The target was the uncharacterized protein AF_1994 of Archaeoglobus fulgidus: SVTVGHTTVYYTNVPDAKAEVLAGYLQEEFGFTSDTDILLSMSGNEYEVRIPSSYSSPSEVEESFKVYFALLASRVSEEVFFGSPVKLVLVTHQNDELFAVKNQYSFEKAGRVFVYFKGVDREQAFNLANYLESLVGENYDWDVIFEQSEGVYHVVPFVGINDASELTPEMENSYQSMATELEDVLGGDVVVHLVNFEGYEVAAFEG

The starting binder was a nanobody of 121 residues: QGQLVESGGGLVQPGGSLRLSCADAGFIFSEYAMAWYRQAPGKERELVARIYSGGTTNYADFVKGRFTISRDNAKSTLYLQMNSLKPEDTAMYYCARHIRYTSGGYSFDYWGQGTRVTVSA

Co-folded model of the target and the binder:
Amino acid sequence: SVTVGHTTVYYTNVPDAKAEVLAGYLQEEFGFTSDTDILLSMSGNEYEVRIPSSYSSPSEVEESFKVYFALLASRVSEEVFFGSPVKLVLVTHQNDELFAVKNQYSFEKAGRVFVYFKGVDREQAFNLANYLESLVGENYDWDVIFEQSEGVYHVVPFVGINDASELTPEMENSYQSMATELEDVLGGDVVVHLVNFEGYEVAAFEG
Amino acid sequence: QGQLVESGGGLVQPGGSLRLSCADAGFIFSEYAMAWYRQAPGKERELVARIYSGGTTNYADFVKGRFTISRDNAKSTLYLQMNSLKPEDTAMYYCARHIRYTSGGYSFDYWGQGTRVTVSA
């Protein structure tokens, strides 16, 4: 096993160095203050990471945590395992499975702006991340999904409002301007979709 | 940076009221969802109430209309008005910023030191 802070990784069929990187990554990500045992294994080309929680049953797990956990799988794949397939499994302290996710996206970042992308070039994802960081600064946490469908770029930032009734005129103006500016940044038609932390769309803005 | 400081806790009799405050020195307070959590001795930390930047609120089922979460963005302050307090409400109360994470058992955002609420006869 390997320990960083309160995070101990027990691993099989994985190099020591990767287990140590995972331990450090999860310690930073979750900020565990109690000793936490992570199980890491590889079967075929897929890494499986079992992460304990205080949930007792699948129904206790909030939808927003499932969304977060799914995005985390993509970050772990890219940041720890160089883009290899990753399955994250949320478990009880008795190692009983609550739910599992696999990485769905590639990942780029600028500061703490995290861009999860599919069907677009990595350079475009990097350009998007840098653009957004220029707006909010290097210490602003922001998760953004970035995809292309039928010739249109879809930029999907997660936002701290629950529904459309919470939009202010300032927010509408800001996101409309963003949608317009992103057409130049990305070189094509853009729709910006605001989603809440449960993944539900609350507004959309065409560039 | 962005230290969260809770206050307003204390000892109160059943049926009494308290108002908790949380000061956030963050410059972009109005862009965050904010929440109150509590942790009773021997129990896990649990969500009490959440308020989004636009004012929409969510409450845990055990609140049953007894607590009201609110925010004053000009003062970068979050409030929890607690009425009809019961001994079961005895806990440490923490405020939190919700930027990226939920109440679901893990948070990477900042919590303060907490403020203690004790409800006893």

The site examined on the target combined nonpolar and aromatic residues, including Phe30, Phe32, Phe65, Tyr68, Tyr140 and Phe197, with the acidic Glu62, Asp143 and Glu166 and the loops around Ser54 and Gly160. Numbering ran sequentially along each chain, without an antibody scheme. All structures and effects on binding were computed, and none was measured. Each mutant was made from, and compared with, the best design so far, termed the template.

The first mutant, p.Tyr52Ser/p.Arg100Met, altered binder loops CDR2 and CDR3. The starting design could not be placed reliably on the target, so neither old residue had assignable contacts. The mutant was predicted to bind as poorly as the template. It too lacked a settled position and was set aside.

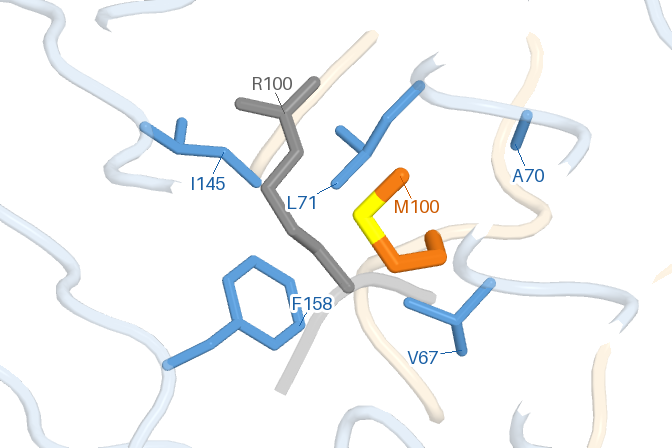
The p.Arg100Met edit near target Val67, Leu71 and Phe158, with the old binder laid onto the new pose (old side chain gray, new orange, target residues blue). The close-ups each come from a single predicted structure, whose polar contacts are dashed; the description keeps to bonds found in a majority of the models.

In p.Phe27Asp/p.Gly105Thr, a CDR1 ring became an acid and a CDR3 glycine gained a branched side chain, again with no known prior contacts. Predicted binding after these edits was just as poor. No dependable interface emerged, and the template stayed.

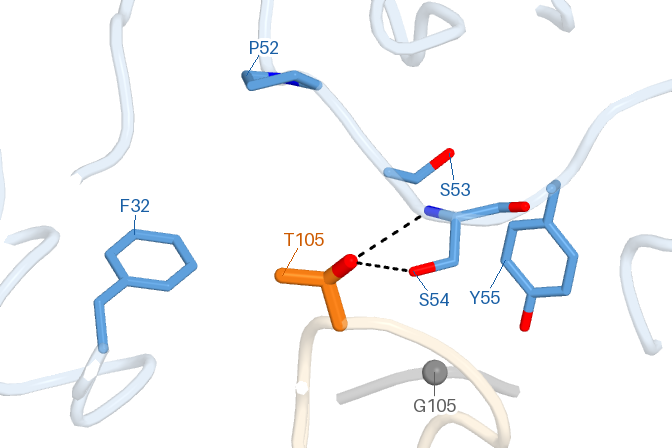
The p.Gly105Thr edit near target Phe32, Ser54 and Tyr55.

The mutant p.Arg100Tyr/p.Ser107Gly exchanged a positive charge for a ring and removed a small polar side chain, both in the unplaced CDR3. The pair was binding-neutral in the prediction, left the placement unresolved and was not kept.

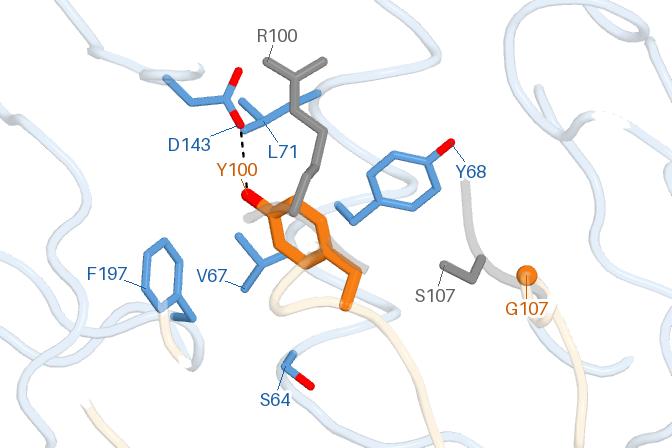
The p.Arg100Tyr/p.Ser107Gly edits near target Val67, Tyr68 and Asp143, with the old binder laid onto the new pose.

Both edits of p.Phe27Asp/p.Ala33Tyr fell in CDR1, whose partners were likewise undefined. This mutant was expected to bind as poorly as the template. It offered no trustworthy contacts to interpret and was dropped.

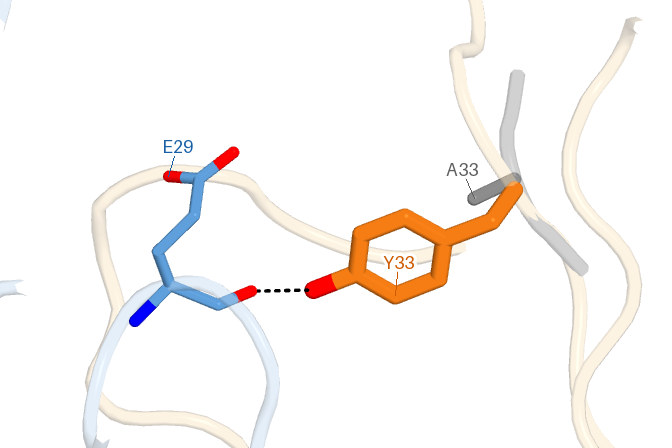
The p.Ala33Tyr edit near target Glu29, with the old binder laid onto the new pose.

Next, p.Arg100Tyr alone replaced the arginine, still without known partners. Computed binding was stronger, and the mutant became the template. Its placement remained uncertain, so contacts could not explain the gain, although a tyrosine might suit a partly nonpolar surface better than a flexible cation. The earlier pairing suggested that p.Ser107Gly had cancelled this benefit.

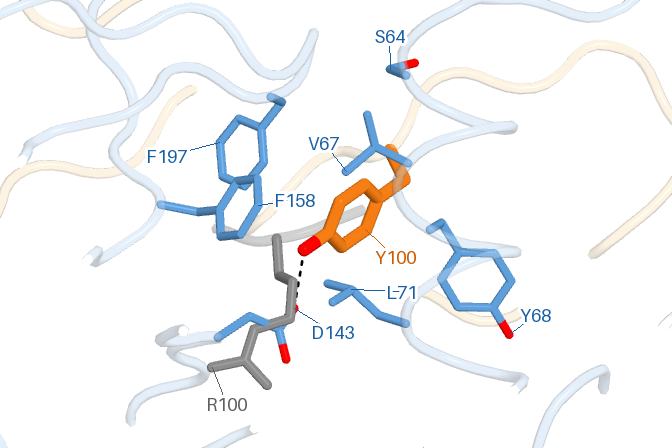
The p.Arg100Tyr edit near target Val67, Tyr68, Asp143 and Phe197, with the old binder laid onto the new pose.

The edit p.Ser30Phe put a bulky ring in place of a CDR1 serine with no established contacts. It was a predicted loss for binding and was discarded. Neither complex was defined well enough to show why.

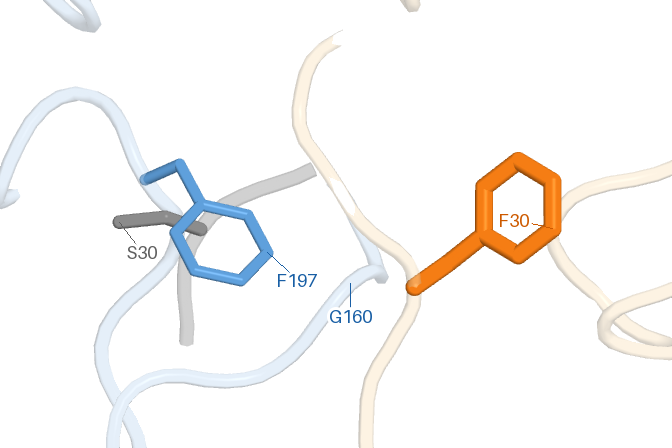
The p.Ser30Phe edit near target Gly160 and Phe197, with the old binder laid onto the new pose.

In p.Glu31Ser/p.Ile99Gly, the binder gave up a CDR1 charge and a branched CDR3 side chain, both of uncertain surroundings. The mutant was modelled to bind about as strongly as the template, which was retained. Its position on the target was still unresolved.

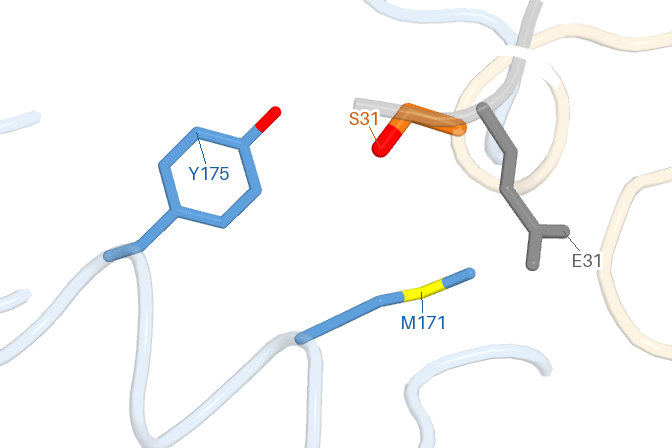
The p.Glu31Ser edit near target Met171 and Tyr175.

The single edit p.Ile99Gly removed the same isoleucine while sparing binder Glu31. Predicted binding was slightly stronger, and the edit was carried forward. The binder now took a defined position, with its Gly99 just grazing target Phe197. So slight a contact suggested an indirect benefit, perhaps room or flexibility for the neighbouring binder Tyr100 to settle.

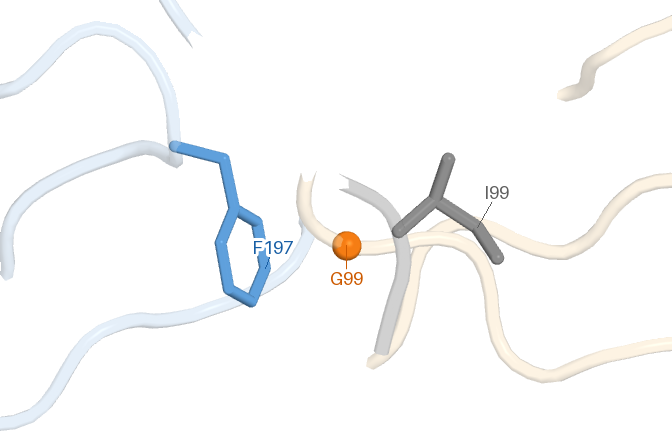
The p.Ile99Gly edit near target Phe197.

The mutant p.Tyr52Thr/p.Thr102Ser shortened two contacting residues. Binder Tyr52 had rested against target Ile161 and Asn162, while binder Thr102 had hydrogen-bonded to target Tyr55 and touched Phe65. The pair was roughly neutral for computed binding and was not adopted. The new Thr52 hydrogen-bonded to target Glu166, and Ser102 preserved both of the threonine's partners. Elsewhere, contacts with target Leu135, Tyr140 and Asp141 appeared, while a hydrogen bond to Gly160 and packing against Val67 disappeared. These changes may have balanced out.

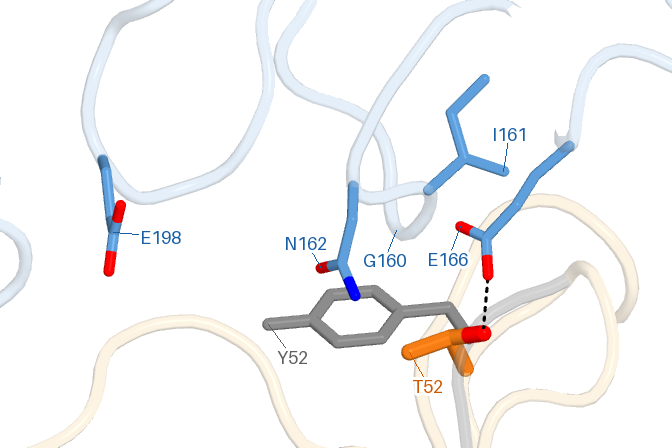
The p.Tyr52Thr edit near target Ile161, Asn162 and Glu166.

The mutant p.Ala33Tyr/p.Tyr52Thr/p.Tyr106Phe changed all three loops. Binder Ala33 had only brushed target Gly160, Tyr52 had lain against target Ile161 and Asn162, and Tyr106 against target Phe30. The mutant was predicted to bind slightly more strongly than the template and replaced it. Its Tyr33 met target Gly160 and Phe197 and hydrogen-bonded to Asn162, while its Thr52 again bonded to target Glu166. Binder Phe106 nestled among target Phe30, Phe32, Ile51, Ser53, Phe65 and Leu90. This largely nonpolar pocket plausibly preferred a ring with no hydroxyl to bury, but the gain could not be assigned to any one edit.

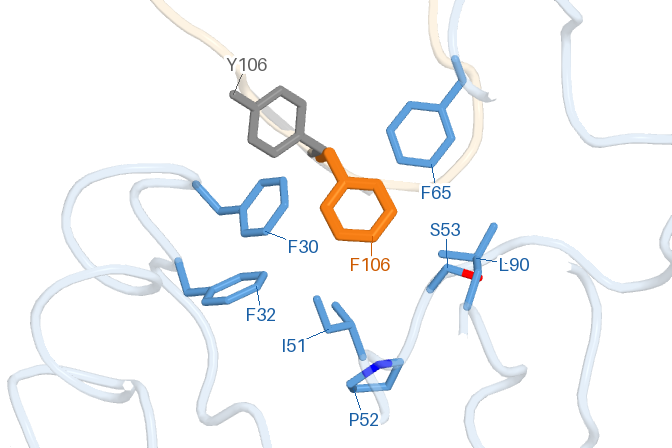
The p.Tyr106Phe edit near target Phe30, Phe32, Ile51, Phe65 and Leu90.

In p.Ile28Pro/p.Gly99Arg/p.Tyr101Pro, two prolines and a long cation were introduced. Binder Ile28 had lacked a steady partner, Gly99 had skimmed target Ser64 and Phe197, and Tyr101 had leaned on target Glu62 while its backbone hydrogen-bonded to target Ser64. Modelled binding after these edits was weaker, and the template stayed. The binder no longer had a reliable placement. Arginine may have crowded the interface, and proline, which restricts the backbone and lacks an amide hydrogen, may have distorted CDR3, but these effects were not separated.

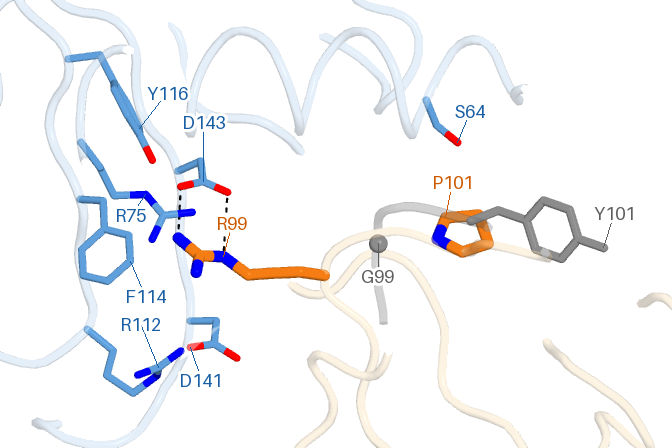
The p.Gly99Arg/p.Tyr101Pro edits near target Ser64, Arg112, Asp141 and Asp143.

The edit p.Glu31Gln neutralized a binder residue in marginal contact with target Tyr140, Val159 and Gly160. It was approximately binding-neutral in the prediction and was not kept. The glutamine made a main-chain hydrogen bond with target Gly160 and both bonded to and lay against target Tyr175, while binder Gln3 reached target Asn139 and Tyr140. The contacts did not explain why no gain followed.

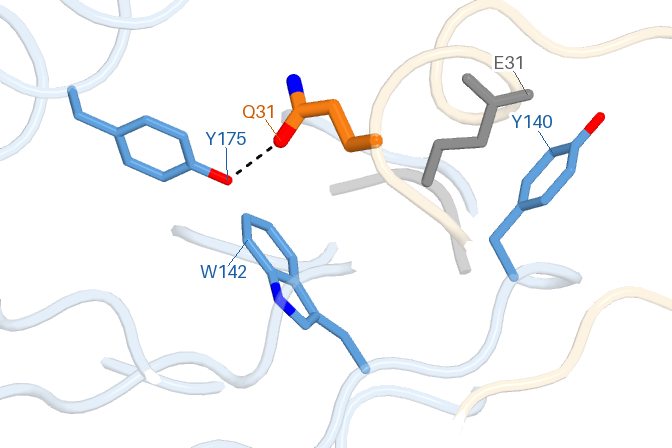
The p.Glu31Gln edit near target Tyr140, Trp142 and Tyr175.

The mutant p.Ile28Pro/p.Phe108Thr replaced the unengaged binder Ile28 and a ring that had contacted target Phe65 and Tyr68. It was expected to bind about as strongly as the template, which remained in place. Binder Pro28 found no steady partner, and Thr108 kept only target Tyr68. New packing by binder Gln3, Phe27 and Phe29 may have offset lost hydrogen bonds to target Gly160 and Glu166. Tolerance of Pro28 here pointed to the CDR3 edits as the likelier cause of the earlier loss.

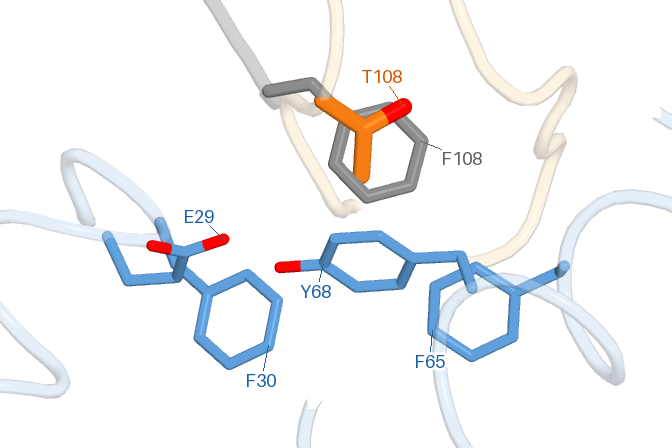
The p.Phe108Thr edit near target Phe30, Phe65 and Tyr68.

The edit p.Thr56Ser removed a methyl group from a CDR2 residue that had hydrogen-bonded to target Glu166 through both backbone and side chain. Computed binding was about the same, and threonine was retained. The serine had no lasting contact, and binder Thr52 also lost its bond to Glu166. Contacts with target Asp141 and Gly160 lapsed too, possibly compensated by new ones from binder Gln1, Gln3 and Phe27.

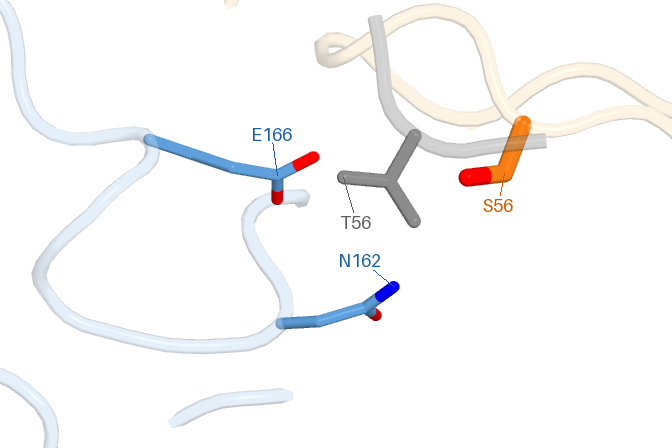
The p.Thr56Ser edit near target Asn162 and Glu166.

The edit p.Phe27Asp, now made alone, replaced a binder ring that had rested on target Tyr140. It was a large predicted loss for binding and was rejected. The binder could no longer be placed with confidence. Aspartate probably forfeited aromatic packing and brought a negative charge toward the target loop bearing Glu138 and Asp141. Earlier mutants carrying this edit had presumably shown no penalty because they had no settled interface to lose.

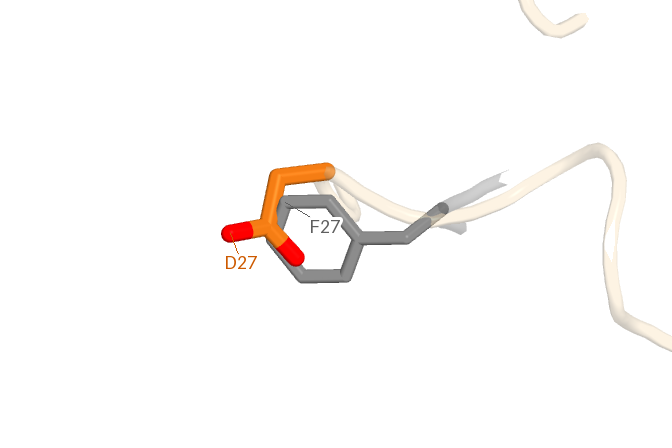
The p.Phe27Asp edit, with the old binder laid onto the new pose and no target residue close enough to be drawn.

The best design overall carried p.Ala33Tyr/p.Tyr52Thr/p.Ile99Gly/p.Arg100Tyr/p.Tyr106Phe: QGQLVESGGGLVQPGGSLRLSCADAGFIFSEYYMAWYRQAPGKERELVARITSGGTTNYADFVKGRFTISRDNAKSTLYLQMNSLKPEDTAMYYCARHGYYTSGGFSFDYWGQGTRVTVSA

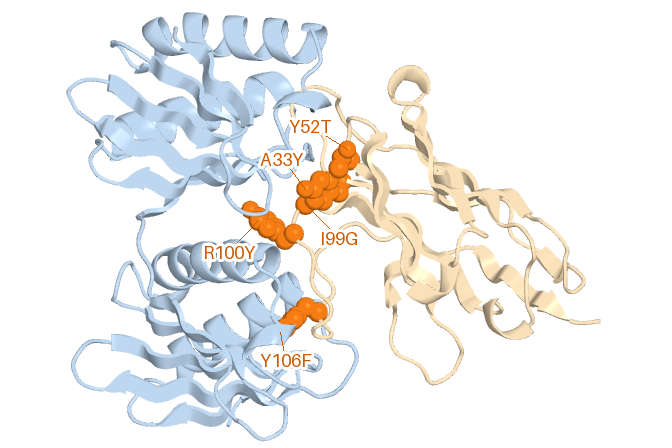
The whole final complex, with the target pale blue, the binder pale orange and the side chains that differ from the start as orange spheres.

This design was predicted to bind far better than the start, although its modelled interface remained weak. The predictions favored an aromatic CDR3. Binder Tyr100 lay against target Val67, Tyr68 and Phe197 and hydrogen-bonded to Asp143, with the small Gly99 beside it, and only these two edits showed a benefit in isolation. Binder Phe106 occupied the nonpolar pocket, while CDR1 supplied Phe27 against target Tyr140 and Tyr33 against target Gly160 and Phe197.

Around these rings, the predictions favored small residues able to form hydrogen bonds: binder Thr52 and Thr56 at target Glu166, and binder Thr102, Ser103 and Gly104 at target Tyr55, Glu62 and Ser54, respectively. Binder positions 28, 31, 56, 102 and 108 tolerated some change. The predictions argued against aspartate at 27, phenylalanine at 30, arginine at 99 together with proline at 101, and probably glycine at 107.